# Designing an antibody Fv against a bacterial DUF4258 domain-containing protein

Target sequence: MDYRLTRHAIEGLGERSIPLQLVEMVLADPEQQFEEDGLMVYQSRFEGTQGKTYLLRVFVNTAVSPARVVTVYRTSKLNKYWR

Starting Fv, with each chain numbered sequentially: VH: EVQLVESGGGLIQPGGSLRLSCAASGLIFSKSTNSWVRQAPGKGLEWVSVIFKGGSTYYADSVKGRFTISRDNSKNTLYLQMNSLRAEDTAVYYCARWYYYTESWGQGTLVTVSS VL: DIQMTQSPSSLSASVGDRVTITCQASQDIWSPINWYQQKPGKAPKLLIYDLDSLETGVPSRFSGSGSGTDFTFTISSLQPEDIATYYCQQLTPNSRTFGQGTRLEIK

Computed backbone of the complex, before any changes:
Amino acid sequence: MDYRLTRHAIEGLGERSIPLQLVEMVLADPEQQFEEDGLMVYQSRFEGTQGKTYLLRVFVNTAVSPARVVTVYRTSKLNKYWR
Amino acid sequence: EVQLVESGGGLIQPGGSLRLSCAASGLIFSKSTNSWVRQAPGKGLEWVSVIFKGGSTYYADSVKGRFTISRDNSKNTLYLQMNSLRAEDTAVYYCARWYYYTESWGQGTLVTVSS
Amino acid sequence: DIQMTQSPSSLSASVGDRVTITCQASQDIWSPINWYQQKPGKAPKLLIYDLDSLETGVPSRFSGSGSGTDFTFTISSLQPEDIATYYCQQLTPNSRTFGQGTRLEIK
């Protein structure tokens, strides 16, 4: 997928200490993808510190070219967001 | 109106130290991404350092280990501690702030490193 | 670090001309691309962020585009007040590099 991160997404990575490499990995081979509120969501599980499982959720506006990564966050609430 | 004012520049010998300050009015540094960008006389822009809302910091390779960015939220002030200064650090140093699709810059402060 | 190579280093154009400045990344990047204007003795001003989004108050004659390693900044109809040096920038959390700059003059 041809994509570009927005500055909002980059600032969020810095704020949350999320490696850009992890976002690239999720976008290259997501475990799940689906539409939510007009955006495509690409998400995968990963193991964080102390063996805790997190979900990285990557929100993409695919209505533009290149597609725009608008928000990225991680969450431990897998039951809420895992499809 | 948002205003950023840099200070602390001056003439220093190689190997010396300086601390730059950037005072803000009309904004809160702790709620935003703050950075230092420098420009050598007659040259282009060079990113120096960034501190994010969450407190993480990053540095250009040319200054890693010598410069430290920090923020004092009680004074709403951004700092750049510059140690082991070299002639190639001579530049106008700007502070900049990114918040909610707006970027603000100060007027810059000159640092000259010369014997 | 990702290098940003900007061209031309300088150019002269007439009022009303279409002006194009290019910026090339040393590798494919997926980071945001910004464009800045700097007038003599002043701090830089952000014109375009996120490749092609105009900052508030920036005239619509300014635009950005590109993909992969190649990015373009365009002034559709040059105005006298556009005399400045222009810089591209890419940014990730730990690498926020500028191009070398393009000095634009009016003939």
């Amino acid at each position: 997928m041809d994509y570009r991160l927005t500055r909002h997404a980059i600032e969020g990575l810095g704020e949350r200490s999320i490696p850009l490499q992890l976002v690239e990995m999720v976008l290259a081979d997501p475990e799940q993808q689906f539409e939510e509120d007009g955006l495509m969501v690409y998400q995968s599980r990963f193991e964080g510190t102390q063996g805790k499982t997190y979900l990285l959720r990557v929100f993409v506006n695919t209505a533009v070219s290149p597609a725009r990564v608008v928000t990225v966050y991680r969450t431990s609430k897998l039951n809420k967001y895992w499809r | 109106e948002v205003q950023l004012v840099e200070s602390g520049g001056g003439l220093i010998q190689p190997g010396g130290s300086l601390r730059l300050s950037c005072a803000a009015s009309g904004l809160i540094f702790s709620k935003s991404t703050n950075s230092w960008v420098r420009q050598a006389p007659g040259k282009g822009l060079e990113w120096v350092s960034v501190i994010f809302k969450g407190g993480s910091t990053y540095y250009a390779d040319s200054v890693k280990g010598r410069f430290t960015i920090s923020r004092d939220n009680s004074k709403n002030t951004l700092y750049l501690q510059m140690n082991s200064l070299r002639a190639e650090d001579t530049a106008v140093y700007y502070c900049a702030r990114w918040y909610y699709y707006t970027e603000s810059w100060g007027q810059g402060t000159l640092v000259t490193v010369s014997s | 670090d990702i290098q940003m190579t900007q061209s031309p280093s300088s150019l002269s154009a007439s009022v009303g001309d279409r002006v194009t400045i290019t910026c090339q990344a040393s590798q494919d990047i997926w980071s945001p691309i910004n464009w800045y204007q700097q007038k003599p003795g002043k701090a830089p001003k952000l014109l375009i962020y996120d490749l092609d989004s105009l900052e508030t108050g920036v005239p619509s004659r300014f635009s950005g585009s590109g993909s992969g390693t190649d990015f373009t900044f365009t002034i559709s109809s040059l105005q006298p007040e556009d005399i400045a040096t222009y810089y591209c920038q890419q940014l990730t959390p730990n690498s926020r590099t500028f191009g070398q700059g393009t000095r634009l003059e009016i003939k």

Every structure and binding outcome here comes from computation, not experiment.

## L:D50→W

L:D50→W, in CDR-L2, was predicted to bind far worse than the starting design, which remained the incumbent. The aspartate had rested against target T6 and hydrogen-bonded to the backbone of target R7, while its own backbone bonded to target R68. With tryptophan, no reliable binding arrangement emerged. A large ring may fit poorly in this polar site.

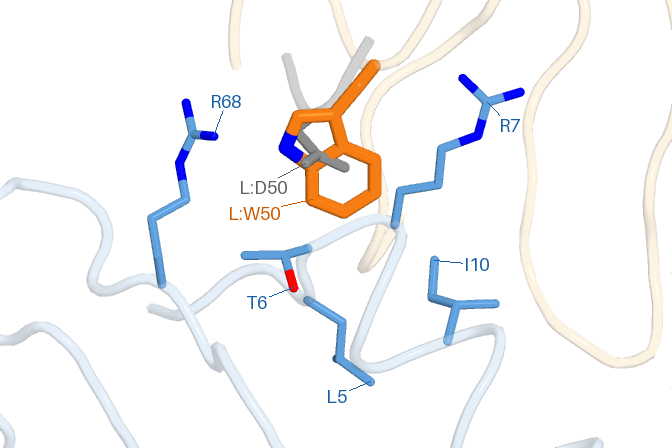
L:D50→W near target T6, R7 and R68, with the old side chain gray, the new one orange and target residues blue. These views use one predicted model apiece and draw its polar contacts as dashes; a bond that most other predictions lack is treated as absent in the text.

## L:D50→G

The L:D50→G design also underperformed severely in silico and was discarded. Again, the complex could not be modelled with confidence. Glycine cannot crowd the site, so the two results together suggest that the aspartate itself mattered, probably through its hydrogen bond to the target's R7 backbone.

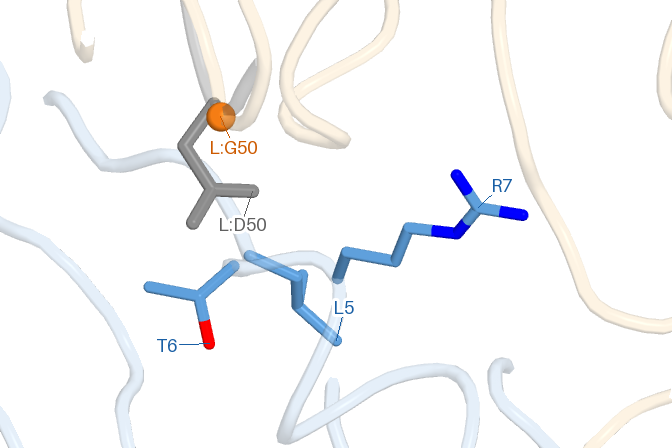
L:D50→G laid onto the earlier design's pose, beside target L5, T6 and R7.

## H:Y100→N

With H:Y100→N, in CDR-H3, the modelled interaction got stronger, and this design became the incumbent. Neither residue touched the target consistently. Elsewhere, the H:G54 backbone bonded to target E15 and L:W30 packed against target L5, while H:S56, H:W98 and L:D50 each lost a contact. These shifts do not clearly explain the gain, which may have been indirect.

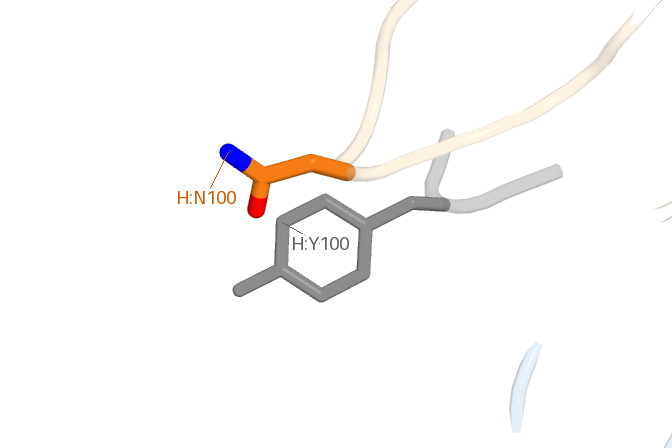
H:Y100→N, with no target residue near enough to draw.

## L:T92→G

L:T92→G, in CDR-L3, was expected to reduce affinity and was not kept. Both residues only grazed target I10, but neighbouring L:P93 lost its packing against target L13, among other shifts. Glycine's flexibility may have loosened the loop that holds this proline against the target's helix.

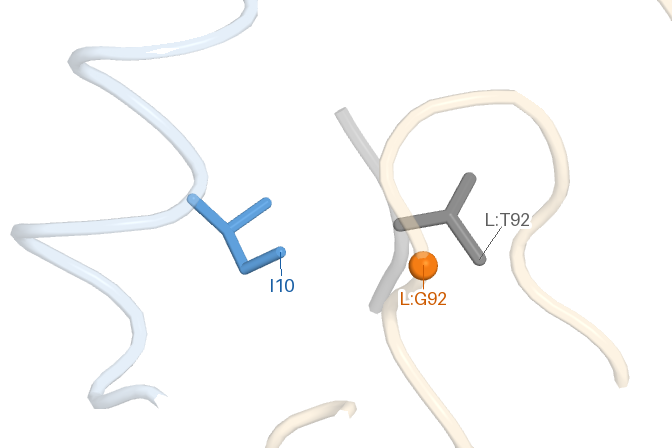
L:T92→G beside target I10.

## H:T33→L

Predicted binding became far worse with H:T33→L, in CDR-H1, so the incumbent stayed. Threonine had both packed against target E11 and hydrogen-bonded to it. The variant docked differently, with leucine against target Q21. Leucine's side chain cannot donate a hydrogen bond, which plausibly made it a poor partner for the glutamate.

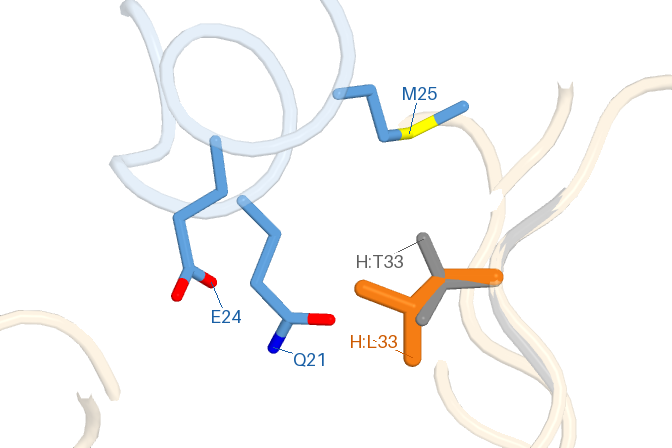
H:T33→L with the old binder laid onto the variant's pose, showing target Q21, E24 and M25.

## H:T33→N

H:T33→N performed about as well as the incumbent in silico and did not replace it. Asparagine preserved the hydrogen bond to target E11 and added bonding and packing with target E15, where H:K53 also gained a salt bridge. Set beside leucine, this suggests that the position needs a hydrogen-bond donor, though the extra contacts brought no net benefit.

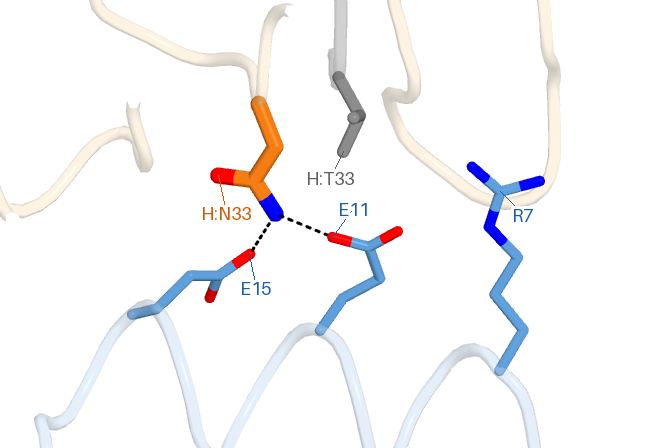
H:T33→N with target R7, E11 and E15.

## L:D28→N

The design carrying L:D28→N, in CDR-L1, was expected to be a weaker binder and was set aside. Aspartate had lightly touched target R4, whereas asparagine had no lasting contact. The two are similar in shape, so lost attraction to the positive arginine is a likely cause.

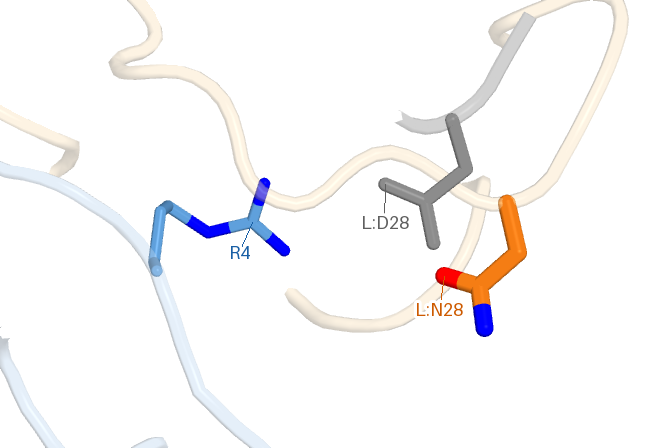
L:D28→N near target R4.

## L:W30→R

L:W30→R, also in CDR-L1, outperformed the incumbent in silico and took its place, carrying H:Y100→N forward. Tryptophan had packed against target Y3, L5, E24 and L27. Arginine retained the Y3 packing and the backbone-to-backbone bond with L5, while adding a salt bridge to target D2 and hydrogen bonds to the backbone of target M1 and Y3. The L:D50 bond to target R68 also returned.

A long, positive side chain appears to suit the target's N-terminal segment, which offers a carboxylate and backbone carbonyls.

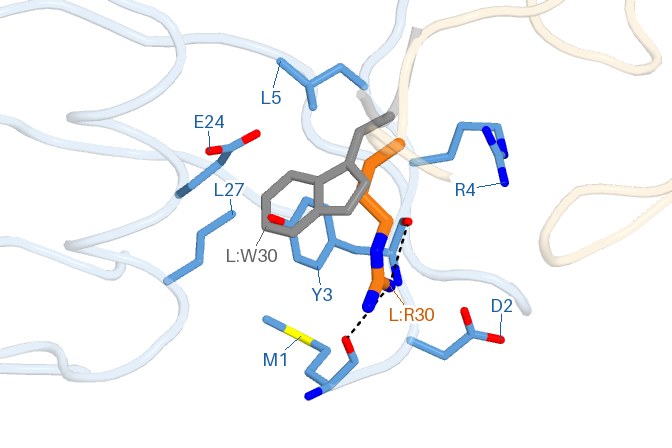
L:W30→R with target M1 through L5, E24 and L27.

## H:Y99→F

H:Y99→F, in CDR-H3, left predicted binding essentially unchanged and was not adopted. Neither ring made a persistent target contact, so the hydroxyl seemed dispensable. L:L91 lost its packing against target I10, at no evident cost.

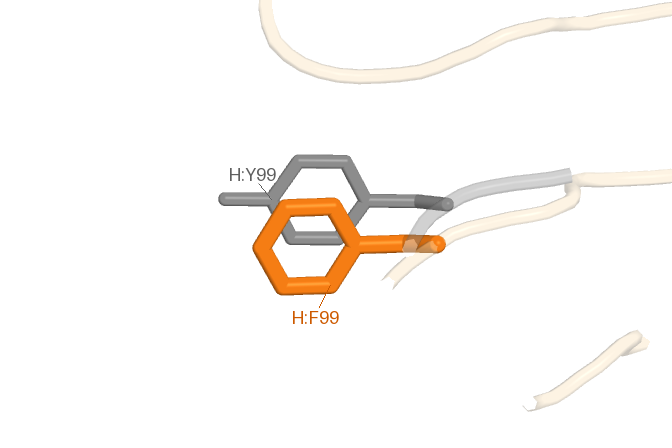
H:Y99→F, with no target residue within drawing range.

## H:S56→R

The modelled interaction was about as strong with H:S56→R, in CDR-H2, and the incumbent stood. Serine had hydrogen-bonded to target S17 and the backbone of target G14. Arginine instead bonded to the target's E15 backbone and lay against E15 and S17, apparently an even exchange.

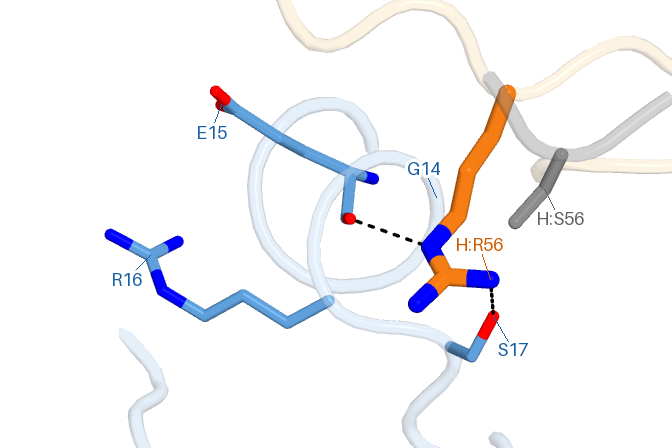
H:S56→R beside target G14, E15, R16 and S17.

## H:S56→I

H:S56→I was likewise expected to make little difference to affinity, so serine remained. Isoleucine gave up both hydrogen bonds and simply packed against target S17. Since small polar, charged and hydrophobic residues fared alike, those bonds were probably not essential.

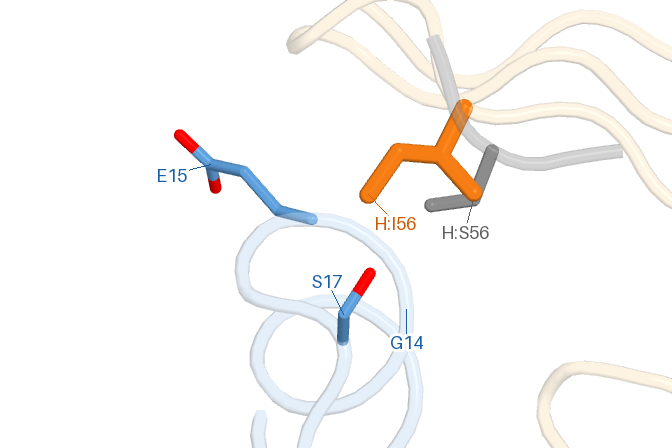
H:S56→I near target G14, E15 and S17.

## L:I29→V

Shortening a CDR-L1 side chain with L:I29→V gave comparable predicted binding and no new incumbent. Isoleucine had skimmed target L20 and E24, and valine brushed these and target L5. Contacts this light probably left little for one methyl group to change.

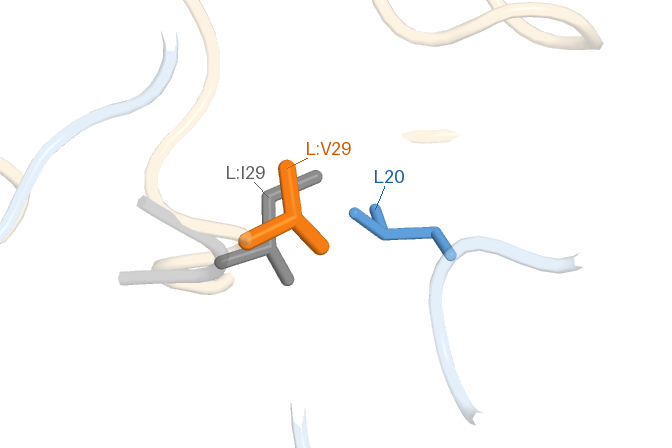
L:I29→V next to target L20.

## H:Y101→S

The H:Y101→S design roughly matched the incumbent in silico and was not retained. This CDR-H3 tyrosine had packed against target H8, while serine made no regular contact. The ring's packing therefore seemed to contribute little.

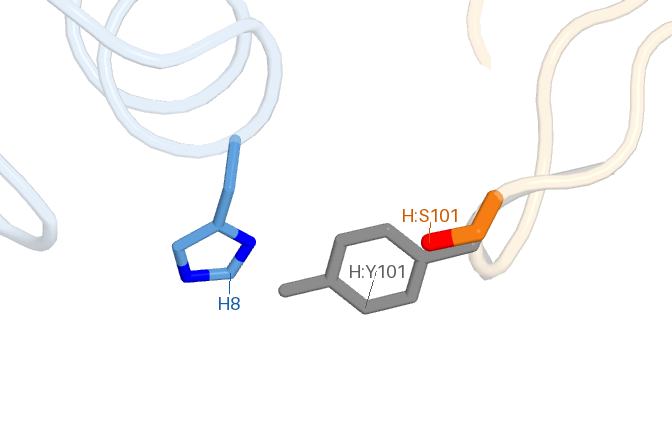
H:Y101→S near target H8.

## L:R96→K

Expected affinity held roughly level with L:R96→K, in CDR-L3, and arginine was kept. The arginine had formed a salt bridge with target E11 while sitting near the like charge of target R7. Lysine lost the bridge but stayed close to R7. The contacts do not explain why this cost so little.

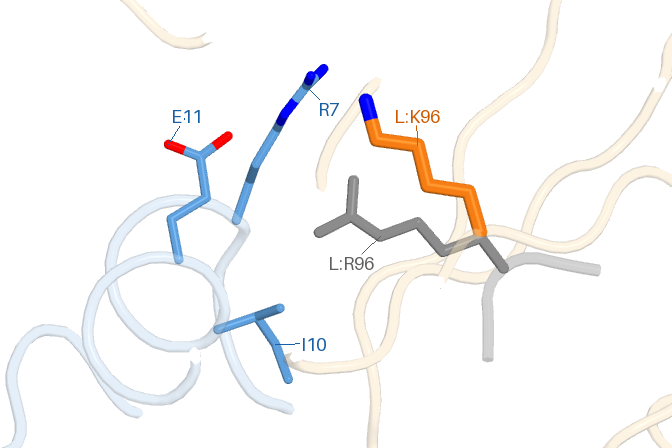
L:R96→K with target R7, I10 and E11.

## L:S31→G

L:S31→G, in CDR-L1, was predicted to bind neither better nor worse, leaving the incumbent in place. Both residues hydrogen-bonded to target R4 through their own backbone, which likely explains why the side chain could go.

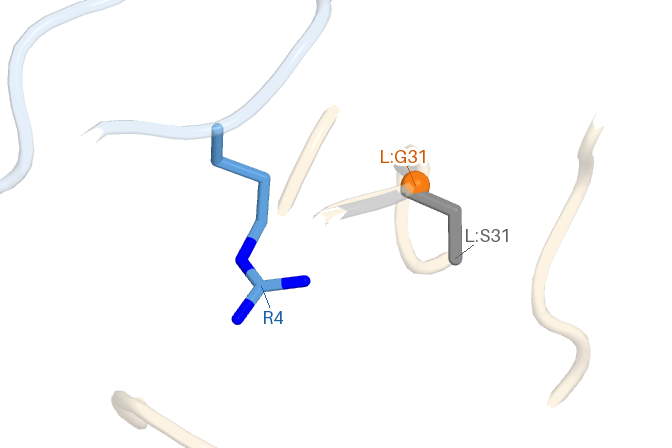
L:S31→G beside target R4.

## The resulting Fv

The best design combined H:Y100→N and L:W30→R. It was predicted to bind far better than the starting Fv, with a confidently modelled interface.

Final sequence: VH: EVQLVESGGGLIQPGGSLRLSCAASGLIFSKSTNSWVRQAPGKGLEWVSVIFKGGSTYYADSVKGRFTISRDNSKNTLYLQMNSLRAEDTAVYYCARWYNYTESWGQGTLVTVSS VL: DIQMTQSPSSLSASVGDRVTITCQASQDIRSPINWYQQKPGKAPKLLIYDLDSLETGVPSRFSGSGSGTDFTFTISSLQPEDIATYYCQQLTPNSRTFGQGTRLEIK

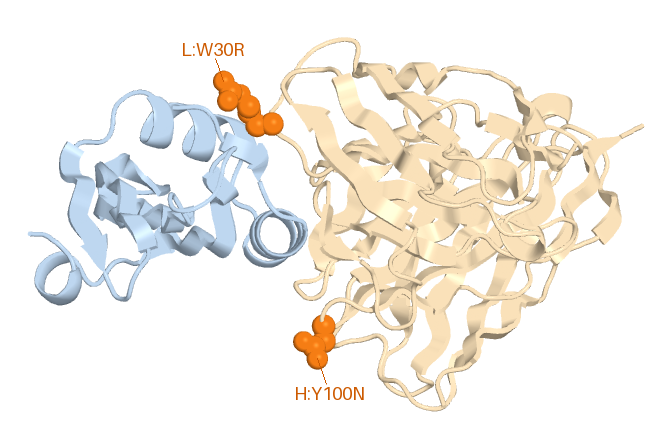
The final complex, with the target pale blue, the binder pale orange and the mutated side chains as orange spheres.

## What this target wants from a binder

The predictions favor polar and charged partners along the target's N-terminal segment and first helix. That means aspartate at L:50 for the target's R7 backbone, arginine at L:30 for target M1 to Y3, and a hydrogen-bond donor such as threonine or asparagine at H:33 for target E11. An acid at L:28 also appears useful, and it formed a salt bridge with target R4 in the final model. Away from direct contact, asparagine was preferred to tyrosine at H:100.

The final model also had salt bridges from H:E103 to target R7 and from L:D52 to target R68, with L:P32, L:L91 and L:P93 packing around target I10. None of these binder positions was varied, so their importance is untested.

H:56, H:99, H:101, L:29, L:31 and L:96 tolerated the mutations tried. The predictions argue against tryptophan or glycine at L:50, leucine at H:33, glycine at L:92 and neutralizing L:D28.